Interviewer: This site on the YjbR protein from Paucidesulfovibrio mixes acidic side chains with exposed aromatic and aliphatic ones. How does a nanobody satisfy the polar groups while covering the greasy patches?

The target is: MADDFRTLLKEAYRSPDGWGRTYEELKVGGVFTLSVQASDTHSSTPEEILDDPFQYEAFEVTLSQDDAPFIDTPGKGAWDELKQRPWAEKFGRGYIAGVRVAEYLPVAEVQRVFDDLEAYAENKGK

The starting nanobody is: QVQLVETGGGLVQPGGSLRLSCTASGFDVGKFSMTWYRQAPGKQRELVAVIFSGDDKTNYTDSVRGRFTISRDNTKNMVYLQMNSLKPEDTAVYYCNVLGFPSWGQGTQVTVSS

Here is the predicted structure of the unmutated complex.
Amino acid sequence: MADDFRTLLKEAYRSPDGWGRTYEELKVGGVFTLSVQASDTHSSTPEEILDDPFQYEAFEVTLSQDDAPFIDTPGKGAWDELKQRPWAEKFGRGYIAGVRVAEYLPVAEVQRVFDDLEAYAENKGK
Amino acid sequence: QVQLVETGGGLVQPGGSLRLSCTASGFDVGKFSMTWYRQAPGKQRELVAVIFSGDDKTNYTDSVRGRFTISRDNTKNMVYLQMNSLKPEDTAVYYCNVLGFPSWGQGTQVTVSS
Repeated sequence: MADDFRTLLKEAYRSPDGWGRTYEELKVGGVFTLSVQASDTHSSTPEEILDDPFQYEAFEVTLSQDDAPFIDTPGKGAWDELKQRPWAEKFGRGYIAGVRVAEYLPVAEVQRVFDDLEAYAENKGK
Repeated sequence: QVQLVETGGGLVQPGGSLRLSCTASGFDVGKFSMTWYRQAPGKQRELVAVIFSGDDKTNYTDSVRGRFTISRDNTKNMVYLQMNSLKPEDTAVYYCNVLGFPSWGQGTQVTVSS
């Protein structure tokens, strides 16, 4: 069982003017970068800066693959396999090719993504 | 306030080079994975290059690999994209951004034409 992803979240930036806060990116399995964010400028529930990440119901999540190719490269990127996961429907191609983005992703789903990516990376033998 | 300003675009002949610059204010570029995106006419924006936080590992879309180099200078709070061997298909507006965030800048136009 993996640890709760919320215990891994560390604040990287907070605006002196009281708008915006960014958590550090999470490195998952040595091959994925997961941006898990919640603030007044992210698609989180609530859309507020809260000091305790356990007070959020949903997060904005961006998933990328660290090594070539980009995650969504047809026939080469990990998304060809990951798109079959139950959580994958929440991740859109969105506005930008090269990453996958989920808005207002419930806490339980963020945890499934985190755990699945760790397992996926481990099974690929790195 | 967080701001990203892209500069360095222009008109260049095929085979030429350009260096794009991204000046960041309001946050430290060294603490984030930083990206260059591009949007060509009639196309969706696409991720071109990433420089990852922590270890400065880089990744590129296949069509620019070996021709483009992303880098950053944390003391100047800047991100760069060195573009060599430019092709007409590289024509686009280029945007600098934090990985996973919407674009906030106006971008810089790169036009590759004979």

Designer: We can examine that swap by swap, comparing each candidate with the running best. All structures and binding outcomes here are computer predictions, not measurements. Numbering is sequential along each chain, with no antibody scheme.

Interviewer: The first candidate has F32->I and S33->N in CDR1, with G100->L and F101->Y in CDR3. How does it fare?

Designer: It ranks lower. Originally, binder F32 rests against target A12, Y13 and T22, S33 hydrogen-bonds to target E25, and F101 lies on target T22. The candidate has no reliable pose, and no single swap can be blamed.

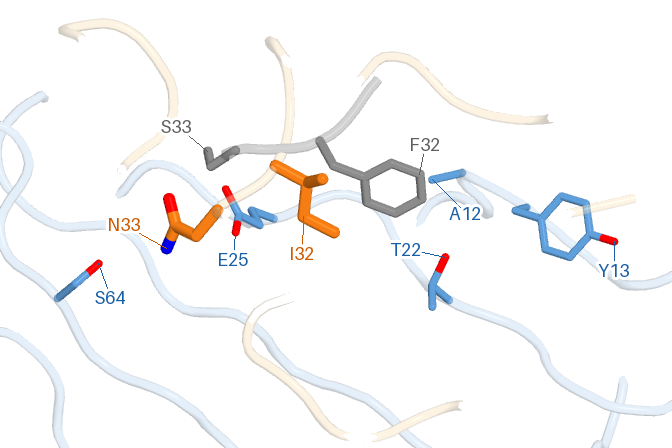
S33->N and F32->I near target A12, Y13, T22 and E25, with old side chains gray, new ones orange and target residues blue. Here and below, any dashes link polar atoms that lie close in one sampled model; the text follows the consensus of the predictions, so the two can differ.

Interviewer: What about S33->N alone?

Designer: Predicted binding is reduced, and the placement is again uncertain. Serine bonds to target E25 through both backbone and side chain. Asparagine is also polar, but its larger amide may not fit that geometry.

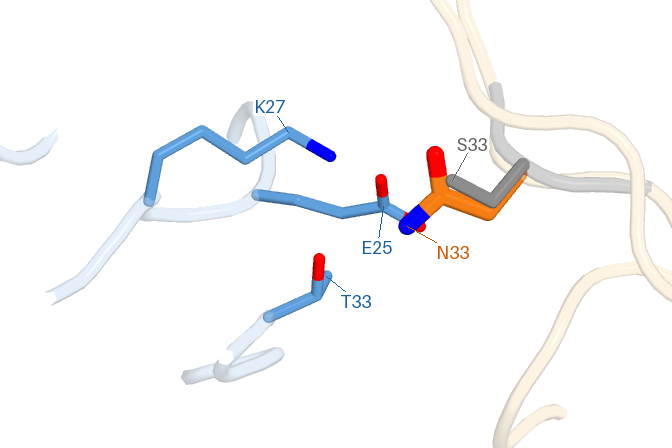
S33->N laid onto the earlier pose, near target E25, K27 and T33.

Interviewer: And F27->Y, F52->L, N59->I and F101->G together?

Designer: That is expected to be a weaker binder. In CDR2, F52 normally covers target T33 and D66, while N59 hydrogen-bonds to the backbone of target Q65, D66 and D67. Isoleucine's side chain cannot make such bonds, but with four swaps and no trustworthy pose, the cause stays open.

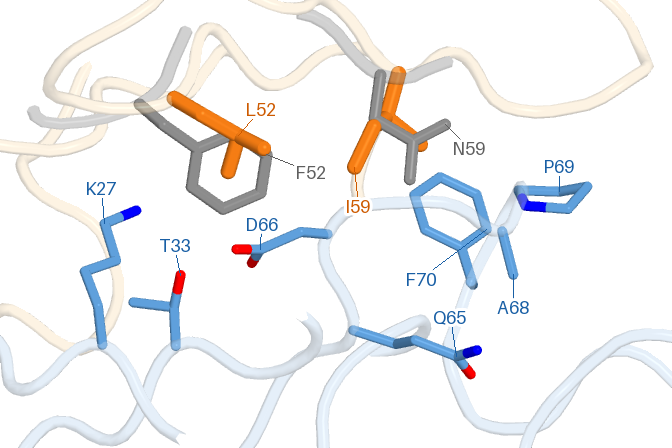
N59->I and F52->L near target T33, Q65, D66 and F70.

Interviewer: What does K57->N do in CDR2?

Designer: Predicted binding is essentially unchanged. Lysine's salt bridge to target D67 gives way to a glancing contact, and binder V50 leaves target F70. The bridge apparently adds little, as is common for charges exposed to water. The starting design stays the running best.

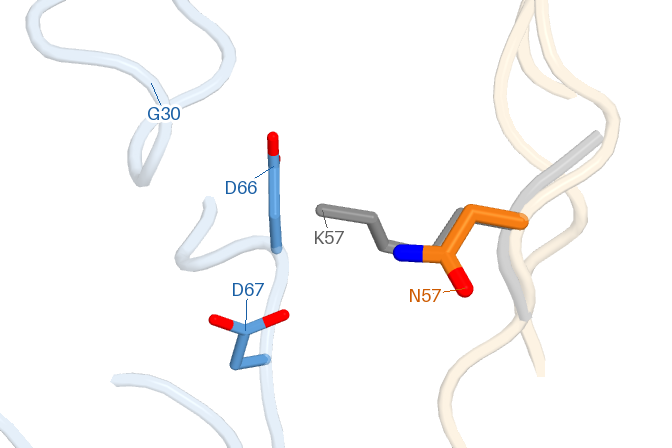
K57->N near target G30, D66 and D67.

Interviewer: Next come G26->T, K57->Q, G100->N and F101->L.

Designer: They are inferior by the score, with no dependable pose. Both glycines only graze the target, G26 at Y13 and G100 at E60 and T62. Their replacements might crowd the interface or alter the loops, but the contacts cannot settle it.

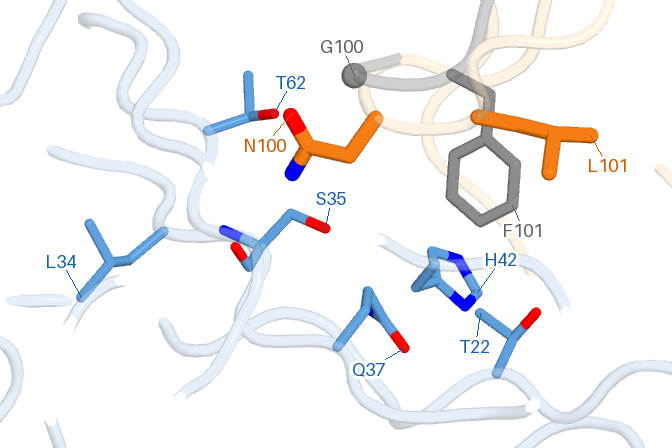
G100->N and F101->L laid onto the earlier pose, near target T22, S35, H42 and T62.

Interviewer: How about K31->I in CDR1 with G100->S?

Designer: Predicted binding is improved, and this becomes the running best. Isoleucine brushes target A12, just as lysine does. The light contact at binder position 100 shifts from target E60 and T62 to E25 and S35, and binder V2 gains packing on target W19. These small changes do not show which swap helps.

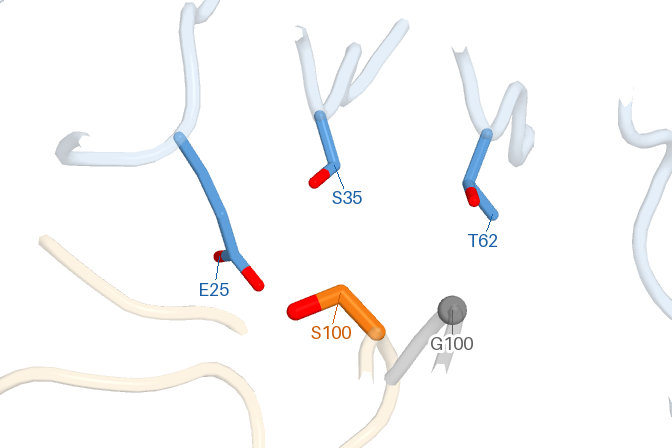
G100->S near target E25, S35 and T62.

Interviewer: On that background, what do F32->Y and N59->H give?

Designer: The candidate ranks far lower and cannot be placed with confidence. Tyrosine adds a hydroxyl to a ring lying on target Y13 and T22. Histidine replaces an amide bonded to the target backbone from Q65 to A68. Either could be responsible.

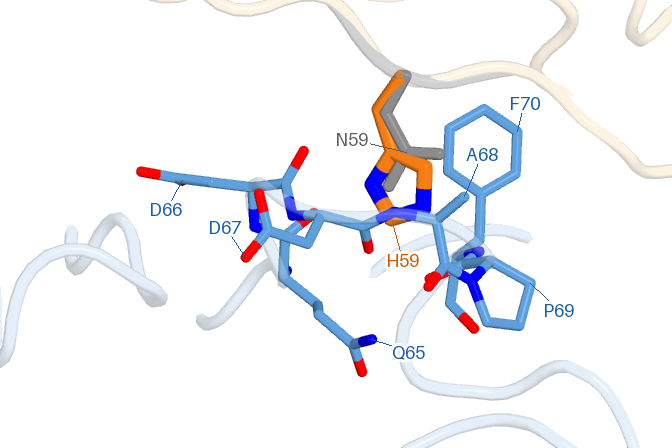
N59->H laid onto the earlier pose, near target Q65, D66, D67 and A68.

Interviewer: And F32->I by itself?

Designer: It is expected to be a much stronger binder and takes over as the running best. Isoleucine only skims target Y13, T22, Y23 and E25, whereas phenylalanine packs against the first two. The gains lie elsewhere: binder V2 meets target S15, I31 meets A12, and Q44 meets Y95. Perhaps the smaller side chain lets the whole nanobody seat better. Its presence in the first candidate shows how a group of swaps can hide a useful one.

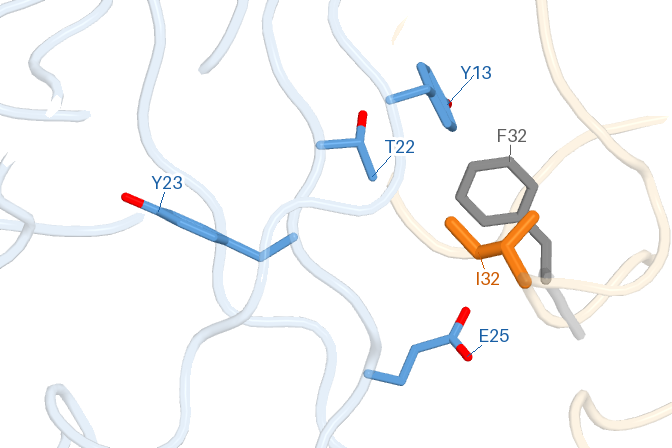
F32->I near target Y13, T22, Y23 and E25.

Interviewer: What happens next door with S33->L?

Designer: It is predicted to destabilize the complex severely, and no convincing pose emerges. Leucine removes the hydroxyl that bonds to target E25 and adds bulk. Together with the asparagine result, this suggests the position needs to be small as well as polar.

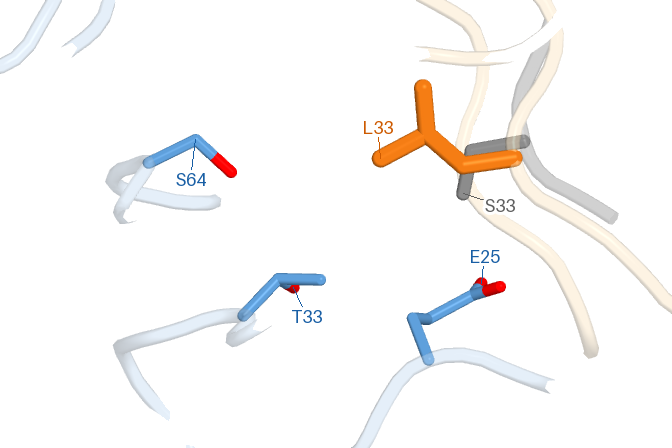
S33->L near target E25, T33 and S64.

Interviewer: What about F27->N in CDR1 with P102->S in CDR3?

Designer: Predicted binding is greatly reduced. Asparagine still touches target Y13, but serine gives up proline's packing on target W19. Binder L4 and S103 also lose W19, and V2 loses target S15. New contacts, including a backbone bond from binder Q1 to W19, apparently cannot compensate. Lost nonpolar cover is a plausible cause, though the swaps are not separated.

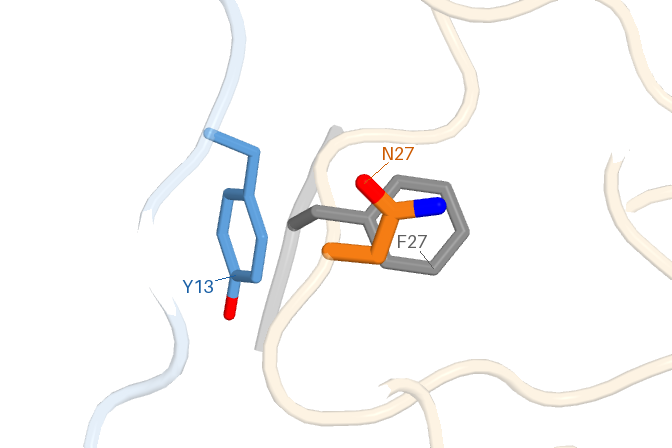
F27->N beside target Y13.

Interviewer: And F52->Y?

Designer: It is superior by the score and is the new running best. The ring stays on target T33 and D66, while the added hydroxyl allows hydrogen bonds to target S64 and the Q65 backbone. Some other contacts shift, but the likely benefit is gaining polar partners while keeping the ring's packing.

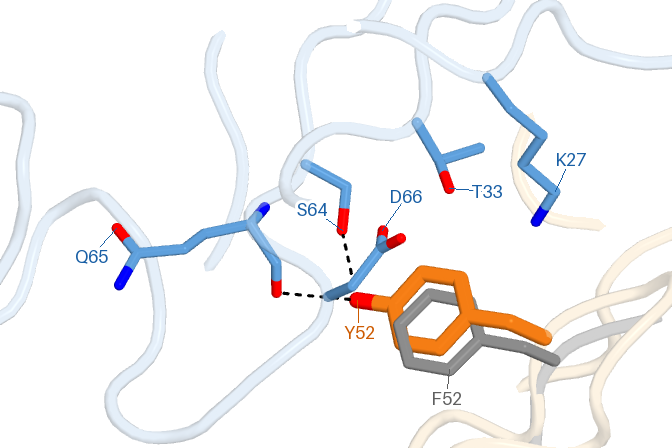
F52->Y near target T33, S64, Q65 and D66.

Interviewer: How does S33->W fare with T58->N?

Designer: It ranks much lower, without a credible pose. Binder T58, in CDR2, hardly reaches target D66, whereas S33 holds target E25. Given the earlier swaps at 33, I suspect the bulky tryptophan, although T58->N may contribute.

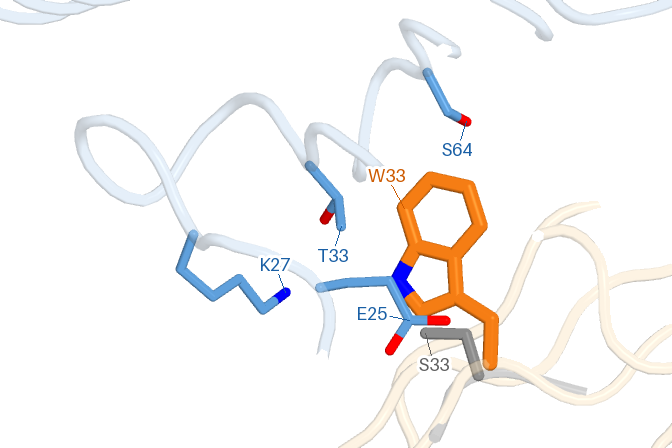
S33->W near target E25, K27, T33 and S64.

Interviewer: Now take D28->T, T58->V, L99->F and F101->P.

Designer: Together they are predicted to stabilize the complex, and all four enter the running best. In CDR3, phenylalanine at 99 keeps leucine's contacts with target E25, T33 and S64 and also reaches target V99. Proline at 101 gives up packing on target I96, while binder Q44 gains Y95, I96 and a hydrogen bond to the G94 backbone. Binder position 28 stays off the target, and 58 stays marginal. The larger side chain at 99 may fill space better, but it cannot take sole credit.

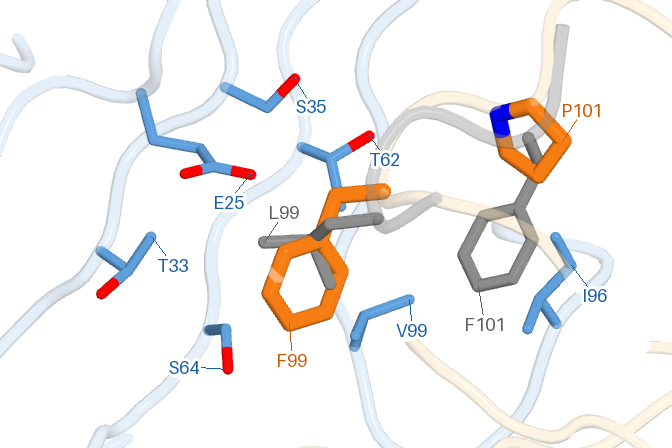
L99->F and F101->P near target E25, T33, S64, I96 and V99.

Interviewer: What does Y52->P do?

Designer: Predicted binding is sharply reduced. Proline merely grazes target K27, losing tyrosine's packing on T33 and D66 and its bonds to S64 and Q65. Binder N59 also loses its bond to the target D67 backbone. Proline probably lacks the reach, and may distort CDR2.

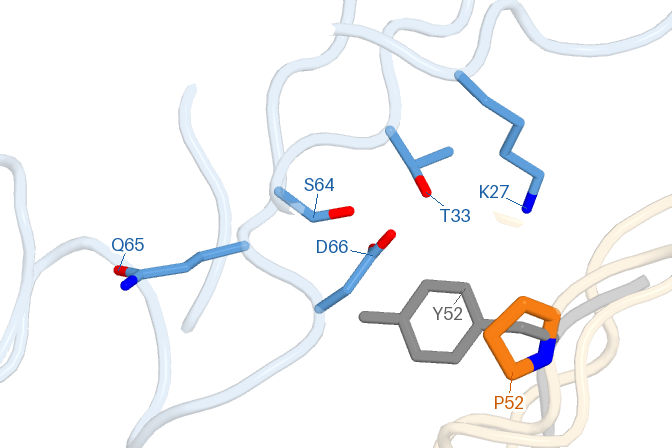
Y52->P near target K27, T33, S64, Q65 and D66.

Interviewer: And N59->Y?

Designer: That candidate is inferior by the score. Tyrosine lies against target D67, A68 and P69, but asparagine's hydrogen bonds to the Q65 to D67 backbone disappear. Binder L47 and T61 also come off target F70. New packing seems a poor exchange for those bonds.

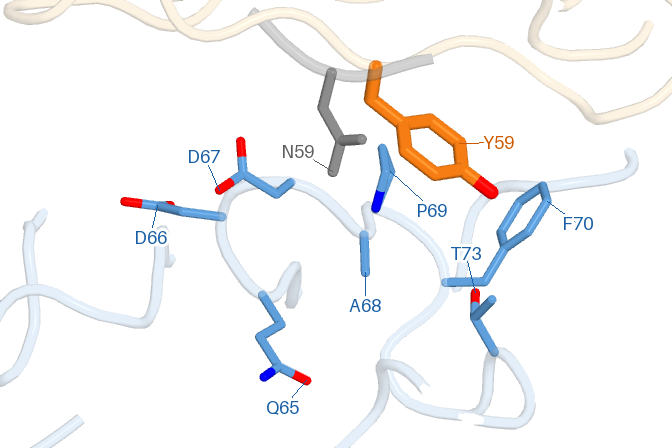
N59->Y near target Q65, D66, D67, P69 and F70.

Interviewer: What about Y52->H with its neighbor S53->Q?

Designer: We expect a far weaker binder. Histidine keeps target D66 and hydrogen-bonds to target K27, but loses T33, S64 and Q65. Glutamine, like serine, makes only faint contacts around target E25. The shorter reach of histidine is a likely cause, though glutamine is not cleared.

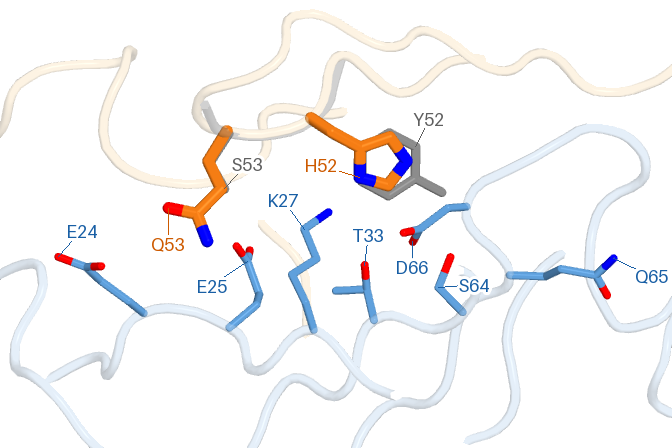
Y52->H and S53->Q near target E25, K27, T33, S64 and D66.

Interviewer: And N59->K?

Designer: It ranks far lower. Lysine bonds to the backbone of target Q65 and A68 and lies against D66 and P69, but loses asparagine's bonds to D66 and D67 and its packing on F70. Despite the nearby aspartates, no salt bridge appears. This loop seems to favor a compact amide over a positive charge.

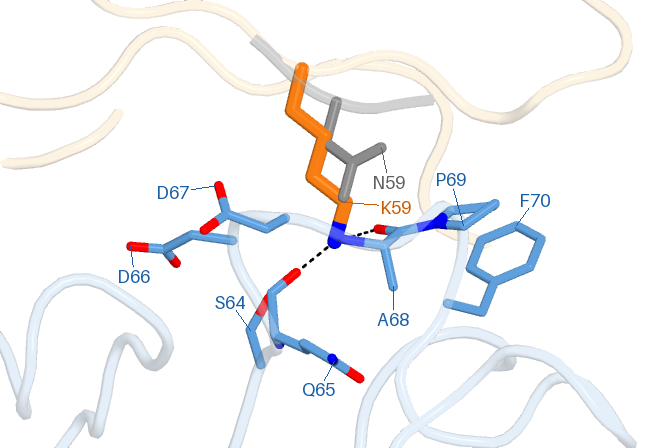
N59->K near target Q65, D66, D67, A68 and F70.

Interviewer: Which design is best overall?

Designer: The one carrying D28->T, K31->I, F32->I, F52->Y, T58->V, L99->F, G100->S and F101->P. It is expected to be a much stronger binder than the start, and its interface is predicted with confidence.

Its sequence is: QVQLVETGGGLVQPGGSLRLSCTASGFTVGIISMTWYRQAPGKQRELVAVIYSGDDKVNYTDSVRGRFTISRDNTKNMVYLQMNSLKPEDTAVYYCNVFSPPSWGQGTQVTVSS

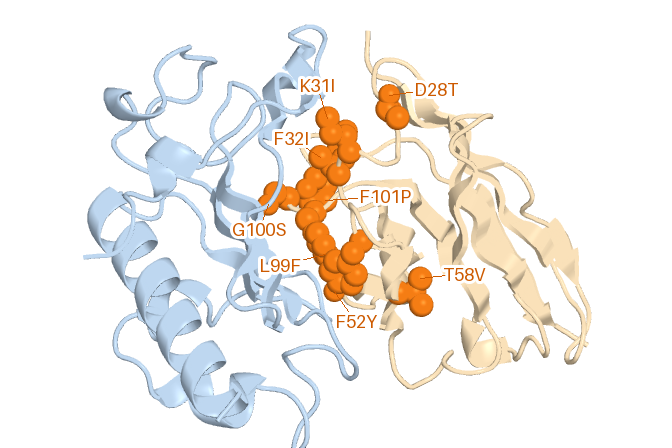
The final complex, with the target pale blue, the binder pale orange and side chains that differ from the start as orange spheres.

Interviewer: So what does this target want from a binder?

Designer: The predictions favor precisely fitted polar groups: binder S33 at target E25, N59 along the Q65 to D67 backbone, and Y52, whose ring covers T33 and D66 while its hydroxyl reaches S64 and Q65. In the final model, binder S100 also bonds to target S35, T62 and H42, though its contribution is never isolated.

Around these, they favor nonpolar cover. Binder F27 and I32 lie on target Y13, with isoleucine preferred to phenylalanine at 32. Binder V2, L4 and P102 cover target W19, and F99 spans target T33, S64 and V99. The framework contributes too: R45 and L47 pair with the backbone of target A97, Y37 and W104 meet I96, and L47 and T61 meet F70.

The predictions argue against enlarging S33, replacing N59, shortening Y52, or making F27 and P102 polar together. The K57 salt bridge looks dispensable, so on this acidic surface they favor shape and hydrogen-bond geometry over simply matching charges.